# Shaping a nanobody against a peptidase M15A domain

The surface this binder covers is a stretch of helix and the loops beside it, including one near the N-terminus, on a peptidase M15A C-terminal domain-containing protein from Pseudomonadota. The binder is a 121-residue nanobody with three variable loops, CDR1, CDR2 and CDR3. All structures and outcomes here come from computation, and none has been measured in an experiment.

Target sequence: MIDPQITPNFHLKEWKTHDGTGVPWDLIENVTKCAHNLQVLRNEIGKPITIISGFRNLTYNTKIGSKPTSQHVKGTAADIKVRGMSPKDVANAIEDLINDGKMDQGGVGVYSSFTHYDCRGKKARWRG

Starting nanobody: QVQLVESGGGSVQAGGSLRLSCAASGVFLSTVDMGWFRQAPGKQREFVAAIFPIGGSTYYADSVKGRFTITRDNAKNTMYLQMDSLKPEDTAVYYCNALEVGPRIIIYSYWGQGTQVTVSS

The two are predicted to dock like this:
């Protein structure tokens, strides 16, 4: 199966739910928007971005104890890591790009081992 | 103004073939995600196939894999859906769709008016 490339550095399969299910087409617009936002981040930091969690189908999302309103269920979110940057440094880079109008406003969460970004359109900030 | 115009629909017996075309104006197909969707009476619109600008990679619904082929002719700014081994369950109105990523990551979605495909047993 050919893996669709969405942006220069991101492929559709990177958003696949960890249970192996792919992104449904009715969410492809949301995943496309998320991927293009992360491409802006990638270009700015000059380092590869690893998607550790992208789209979560509702069944899997419920299984891991997440709320049904999670942006991962909508396909607008990604949990990311960047080698050589702390989760806080990644979040600060995203914040700067949002403030500059280069990335879409949304959720930014700082966890111990990753950073959450989503392009929900409304500002949300937290630590996990 | 982006316009997408489907053609090539019609009636065919099961096992037959049809080729759908989607001619685009106002956007270059080499720069946008393109797809085919279909809707049978009383059912939700469903995904059929997509072709992406980077690398020309393709993506198919499981129900059509091996039978349908999506292609793009950038010189004619036209996308095609070759439909082989047609079945009665393929009967639907077929729509082409384009997703354009504009400045500031604004997603524009464009739809054609549809072309009817009828497959008789």
């Amino acid at each position: 199966m050919i893996d669709p490339q969405i942006t220069p550095n991101f492929h559709l399969k990177e958003w696949k739910t960890h249970d192996g299910t792919g992104v449904p087409w009715d969410l492809i617009e949301n995943v496309t928007k998320c991927a293009h936002n992360l491409q802006v981040l990638r270009n700015e930091i000059g380092k590869p971005i690893t998607i550790i969690s992208g789209f979560r189908n509702l069944t899997y999302n419920t299984k891991i104890g997440s709320k049904p309103t999670s942006q991962h269920v909508k396909g607008t979110a990604a949990d990311i890591k960047v080698r050589g940057m702390s989760p806080k440094d990644v979040a600060n880079a995203i914040e700067d790009l949002i403030n500059d109008g280069k990335m879409d406003q949304g959720g930014v969460g700082v966890y111990s081992s990753f950073t959450h970004y989503d392009c929900r359109g409304k500002k949300a900030r937290w630590r996990g | 103004q982006v316009q997408l115009v489907e053609s090539g629909g019609g009636s065919v017996q099961a096992g037959g073939s049809l080729r759908l075309s989607c001619a685009a104006s106002g956007v270059f197909l080499s720069t946008v995600d393109m797809g085919w969707f279909r809707q049978a009476p009383g059912k939700q619109r469903e995904f059929v196939a997509a072709i992406f600008p980077i690398g020309g990679s393709t993506y198919y619904a499981d129900s059509v894999k091996g039978r349908f082929t999506i292609t793009r002719d950038n010189a004619k700014n036209t996308m095609y859906l070759q439909m082989d081994s047609l079945k009665p369950e393929d009967t639907a109105v077929y729509y082409c769709n384009a997703l354009e990523v504009g400045p500031r990551i604004i997603i524009y979605s464009y739809w054609g008016q549809g072309t009817q495909v009828t497959v008789s047993s």

Numbering runs sequentially along each chain and follows no antibody scheme. On the target, the site takes in helical residues L12, W25, I28, E29, T32, K33, H36, N37 and V40, along with loop residues I2 through P8, V23, P24, K102 and D104.

Each step makes one or two changes to the parent sequence, the best design so far, and is judged against it. The starting nanobody cannot be placed on the target with confidence.

## Around CDR3

Does I105Y reduce binding to the target?

Yes, it is predicted to. The change replaces a branched aliphatic side chain in CDR3 with a larger aromatic ring bearing a hydroxyl. Neither version has a dependable position on the target, so no contact explains the loss. The parent sequence keeps I105.

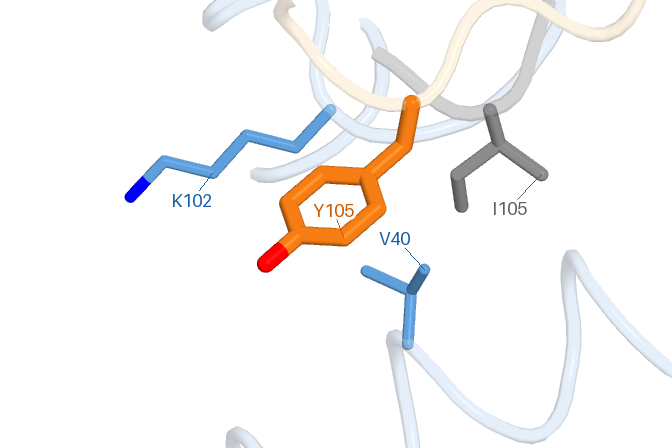
I105Y near target V40 and K102, with the old binder laid onto the new pose, the old side chain in gray, the new one in orange and target residues in blue. Throughout, dashed lines are the polar contacts of just the one model drawn; the text follows the consensus of the predictions, so the two can differ.

Would you be able to tell me whether I105V damages the interface?

Yes, predicted binding suffers. Valine keeps the branching of isoleucine and is just one carbon smaller, yet even this conservative change is dropped. How the nanobody sits on the target is uncertain both before and after.

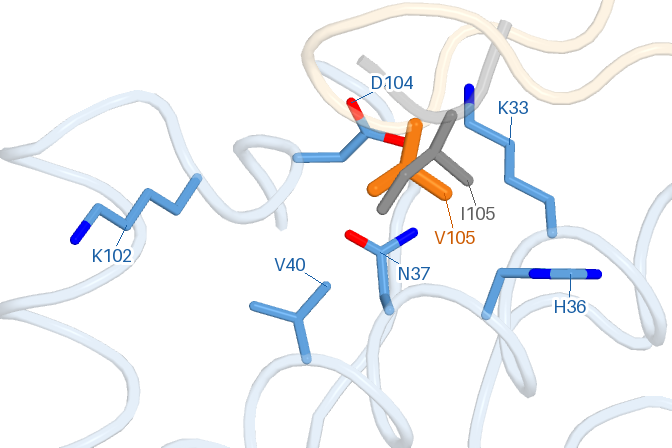
I105V with target K33, H36, N37, V40, K102 and D104.

Would Y59F+I107Q be considered an affinity-maturing change?

No, it erodes modelled affinity. CDR2 position 59 loses its hydroxyl, while CDR3 position 107 trades a hydrocarbon side chain for a polar amide. With no reliable model of the complex, the loss cannot be assigned to either, and both are discarded.

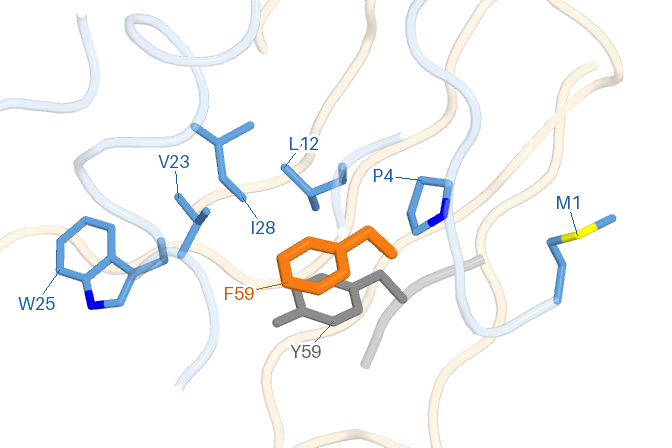
Y59F with target M1, P4, L12, V23, W25 and I28.

What does I105L+S109H do to the binder's affinity for the target?

It lowers the predicted affinity. Both changes lie in CDR3: leucine moves the branch point of the side chain at 105, and histidine puts a ring in place of a small serine. The binding geometry remains unresolved, and the parent sequence stands.

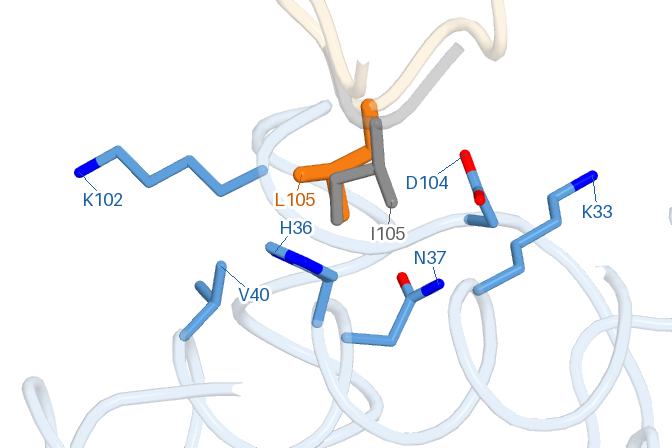
I105L with target K33, H36, N37, V40, K102 and D104.

Should I54L+I105V be avoided?

Yes, computed binding drops. The pair combines a subtle reshaping in CDR2 with the valine that already lost ground alone. That valine could account for the result, so the step says little about leucine at 54. There are no trustworthy contacts to consult, and neither change is kept.

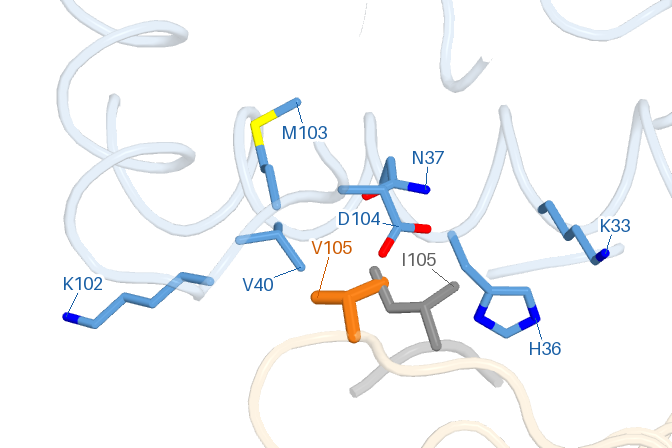
I105V with target K33, H36, N37, V40, K102, M103 and D104.

## CDR2 and the neighbouring loops

What is the expected binding outcome of F52H+T58Y relative to the parent sequence?

Binding is likely impaired. Within CDR2, a hydrophobic ring at 52 becomes a smaller, more polar one, and a compact threonine at 58 becomes a bulky tyrosine. The nanobody still has no settled placement that could show which matters, and the pair is set aside.

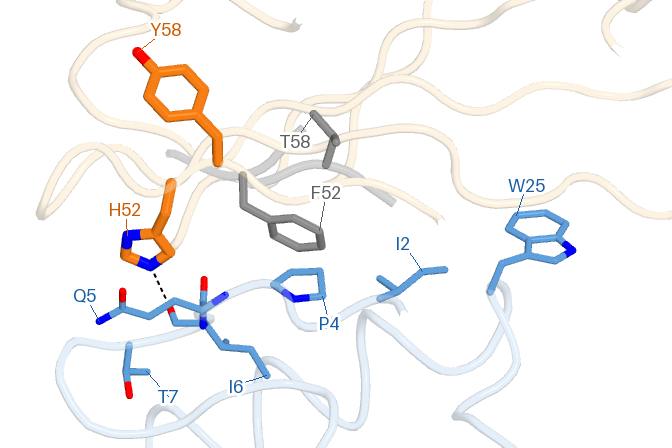
F52H+T58Y with target I2, P4, Q5, I6, T7 and W25.

Does Y59K+I107L reduce binding to the target?

Yes, the prediction is for weaker binding. Lysine brings a flexible chain and a positive charge to CDR2, while leucine alters shape but not size in CDR3. This second attempt at positions 59 and 107 also leaves the contacts unknown, and it is not carried forward.

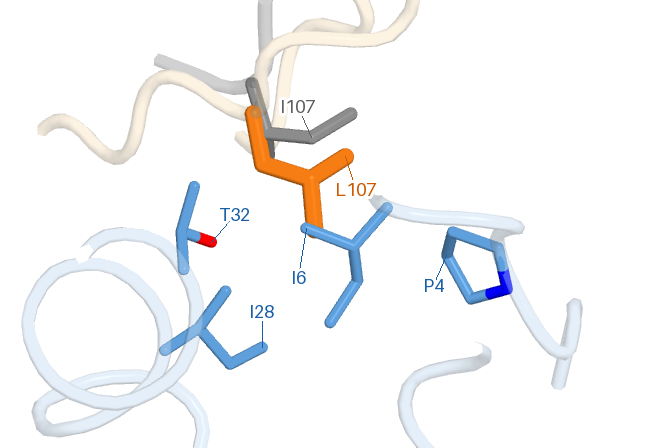
I107L near target P4, I6, I28 and T32, with the old binder laid onto the new pose.

Can you tell whether E100L+I105P damages the interface?

Yes, binding is expected to suffer. CDR3 loses a negative charge at 100 and gains a proline at 105, which restricts the backbone and removes a hydrogen-bond donor. The loop's shape might change as a result, but the models are too uncertain to say. Both changes are dropped.

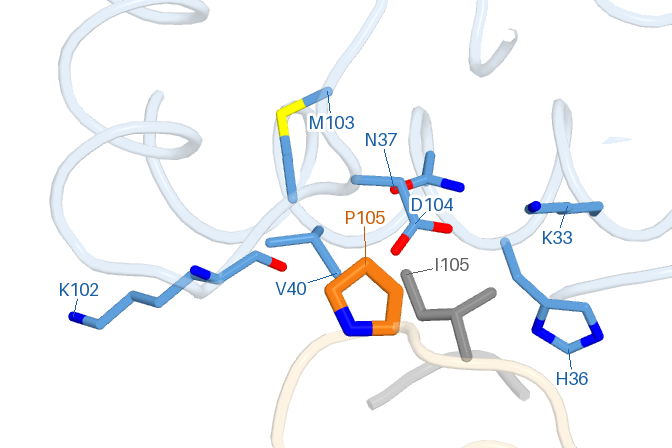
I105P with target K33, H36, N37, V40, K102, M103 and D104.

Would I105R count as an affinity-maturing change?

No, predicted affinity falls. Arginine puts a long, positively charged side chain in CDR3, again without a credible docking arrangement. Aromatic, smaller and charged replacements have now each lost when tried alone, which suggests that isoleucine's size and shape suit this position. I105 stays.

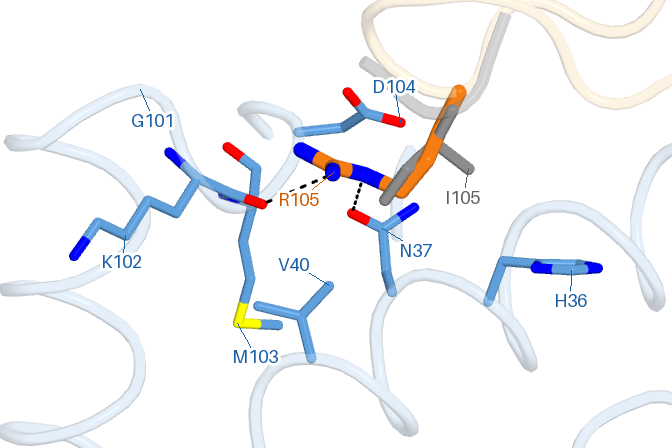
I105R with target H36, N37, V40, G101, K102, M103 and D104.

What does A50I do to affinity for the target?

It lowers it, by prediction. At the base of CDR2, a single methyl group gives way to a much larger branched side chain. There may be little room here, although no reliable contacts confirm crowding. The parent sequence retains alanine.

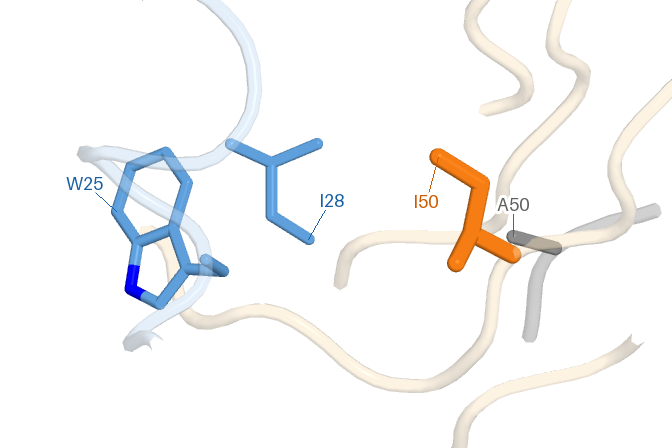
A50I with target W25 and I28.

Should R104K be avoided?

Not necessarily, since its predicted effect is about neutral. Lysine preserves the positive charge and much of the length of this CDR3 arginine, which may be why little changes. The nanobody's placement is as uncertain as before, and R104 remains.

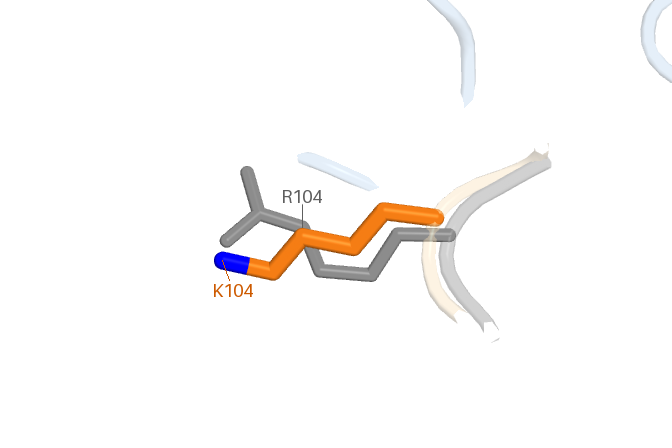
R104K, with no target residue close enough to be drawn.

How is L29V+Y59M expected to bind relative to the parent sequence?

Binding is likely improved, and the nanobody now takes up a well-defined position. Binder V29, in CDR1, makes no lasting contact with the target. Binder M59, in CDR2, lightly brushes target P4, L12, V23 and I28.

All four are nonpolar, so a flexible, uncharged methionine may fit among them more easily than a rigid ring or a charged lysine. However, every change at 59 has come with a partner, and V29 could be acting through the shape of its loop. The pair enters the parent sequence together.

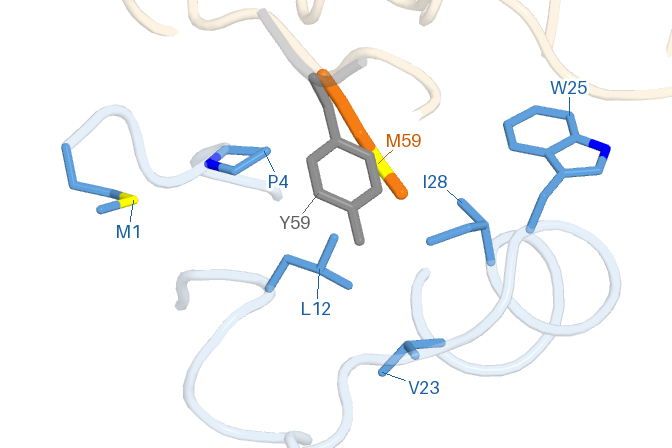
Y59M with target M1, P4, L12, V23, W25 and I28.

Does I54L+S57W reduce binding to the target?

Yes, predicted binding falls sharply. In the parent sequence, binder I54 rests against target Q5, T7 and P8, while binder S57 lies against target P4 and hydrogen-bonds to the backbone of Q5. After these CDR2 changes, the complex can no longer be modelled reliably.

Reaching the target's backbone requires a close approach, which a small serine allows and a tryptophan would plausibly obstruct. Leucine may also fit the loop less well. Both changes are rejected.

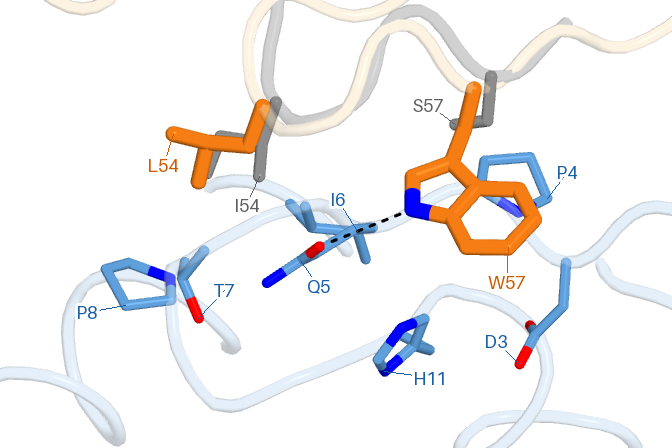
I54L+S57W with target D3, P4, Q5, I6, T7, P8 and H11.

## Along the target's helical face

Could you tell me whether F28T+S109N damages the interface?

It likely does not, as predicted binding improves. Binder position 28, in CDR1, has no steady contact as either phenylalanine or threonine. In CDR3, S109 had none either, but N109 forms a hydrogen bond to target E29.

Asparagine reaches farther than serine, and its amide is a good donor for a carboxylate. That bond is a plausible source of the gain, though removing a hydrophobic ring from CDR1 may also contribute. Both changes join the parent sequence.

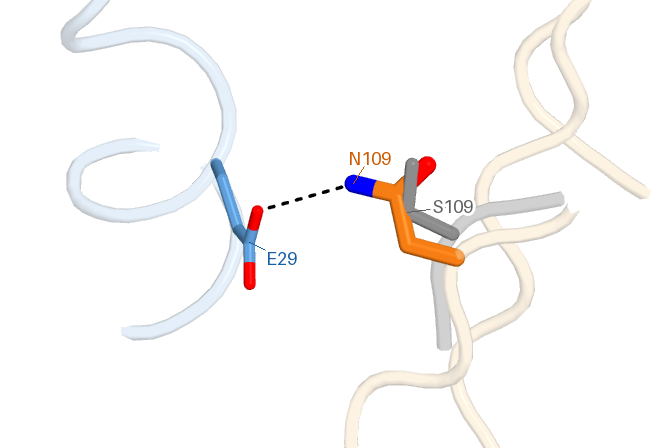
S109N with target E29.

Would S57Q+I105S be considered affinity-maturing?

No, it severely erodes predicted affinity. Beforehand, binder S57 nestles against target I2 and P4 and bonds to the Q5 backbone, while binder I105 lies across target K33, H36 and N37. Afterwards the nanobody has no dependable placement.

Glutamine, like tryptophan, may be too large for position 57. Serine at 105 gives up the hydrocarbon surface that covered part of the helix, a reminder that polar target residues also offer surfaces to pack against. Either loss could matter, and the parent sequence is unchanged.

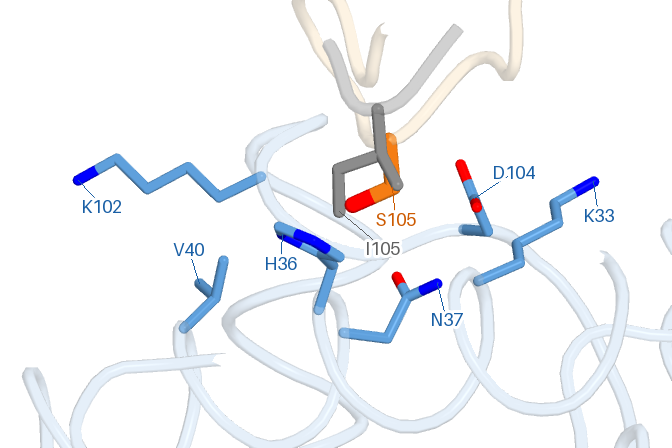
I105S with target K33, H36, N37, V40, K102 and D104.

What does D33I do to the binder's affinity for the target?

It raises the predicted affinity greatly. Binder D33, in CDR1, only grazed target T32, whereas I33 packs against the ring of target W25.

Shielding a carboxylate from water is costly without a good partner, while isoleucine gains from being buried against an aromatic surface. The change probably removes a penalty and adds useful packing at once. Because it is made alone, the gain belongs to this position, and I33 is carried forward.

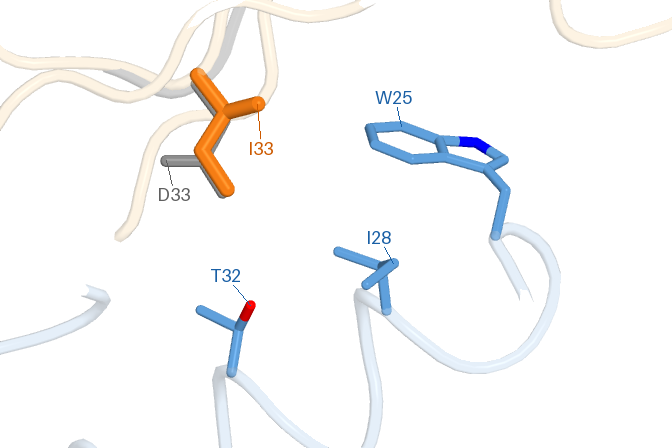
D33I with target W25, I28 and T32.

Should I33E+R104N be avoided?

Yes, computed binding drops steeply. Binder E33 hydrogen-bonds to target T32 but gives up the packing on W25. Binder position 104 only skims target D104, whether as arginine or asparagine. Elsewhere, binder I107 gains contact with target K33, and binder M59 loses its packing against target I28.

The new contacts do not make up for what is lost. An acid at 33 is the likelier cause, given the previous step, although removing a positive charge near target D104 may add to it. Neither change is kept.

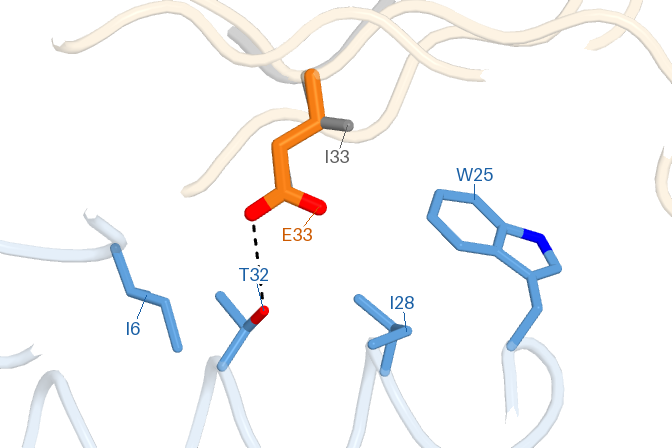
I33E with target I6, W25, I28 and T32.

What binding outcome is expected from I33Q+L99Y relative to the parent sequence?

Binding is likely much impaired. Binder Q33 makes only a glancing contact with target T32 in place of the packing on W25, and binder A50 loses its contact with W25 too. In CDR3, L99 lay against target E29, and Y99 reaches both E29 and T32.

Glutamine is uncharged, so the result suggests that position 33 needs nonpolar packing as well as freedom from charge. The larger tyrosine could share the blame, and both changes are dropped.

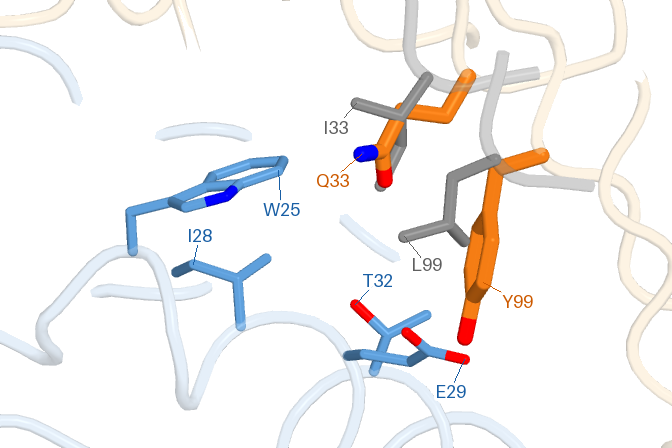
L99Y+I33Q with target W25, I28, E29 and T32.

## What this target wants from a binder

The best design overall carries F28T+L29V+D33I+Y59M+S109N. It is predicted to bind far better than the starting nanobody, and its interface is modelled with confidence.

Final nanobody: QVQLVESGGGSVQAGGSLRLSCAASGVTVSTVIMGWFRQAPGKQREFVAAIFPIGGSTMYADSVKGRFTITRDNAKNTMYLQMDSLKPEDTAVYYCNALEVGPRIIIYNYWGQGTQVTVSS

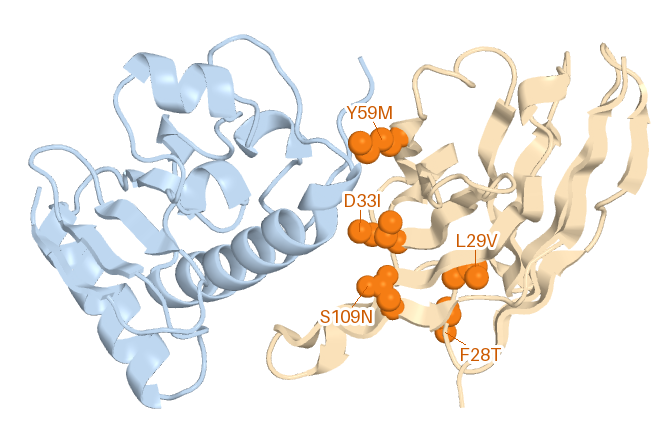
The whole final complex, with the target in pale blue, the binder in pale orange and the side chains that differ from the start as orange spheres.

The predictions favor a nonpolar cluster around target W25. Binder I33, A50 and M59 supply it together with framework residues F37 and F47, and M59 also reaches target I28. The clearest preference is for isoleucine at binder position 33, since designs with aspartate, glutamate or glutamine there all fare much worse. Position 50 appears best left small.

Along the target's N-terminal loop, the models favor a close-fitting CDR2, with F52 on target P4, I54 on target Q5, T7 and P8, and a small S57 beside target I2 and P4. Larger residues at 57 look risky, though they were only tried in pairs.

On the helix, the predictions favor aliphatic CDR3 side chains: L99 and I107 against target E29, V101 against target H36, and I105 across target K33, H36 and N37. A hydrogen-bond donor at binder 109 suits target E29. What they argue against is replacing I105, adding bulk at 50 or 57, and trading the packing on target W25 for a polar contact nearby.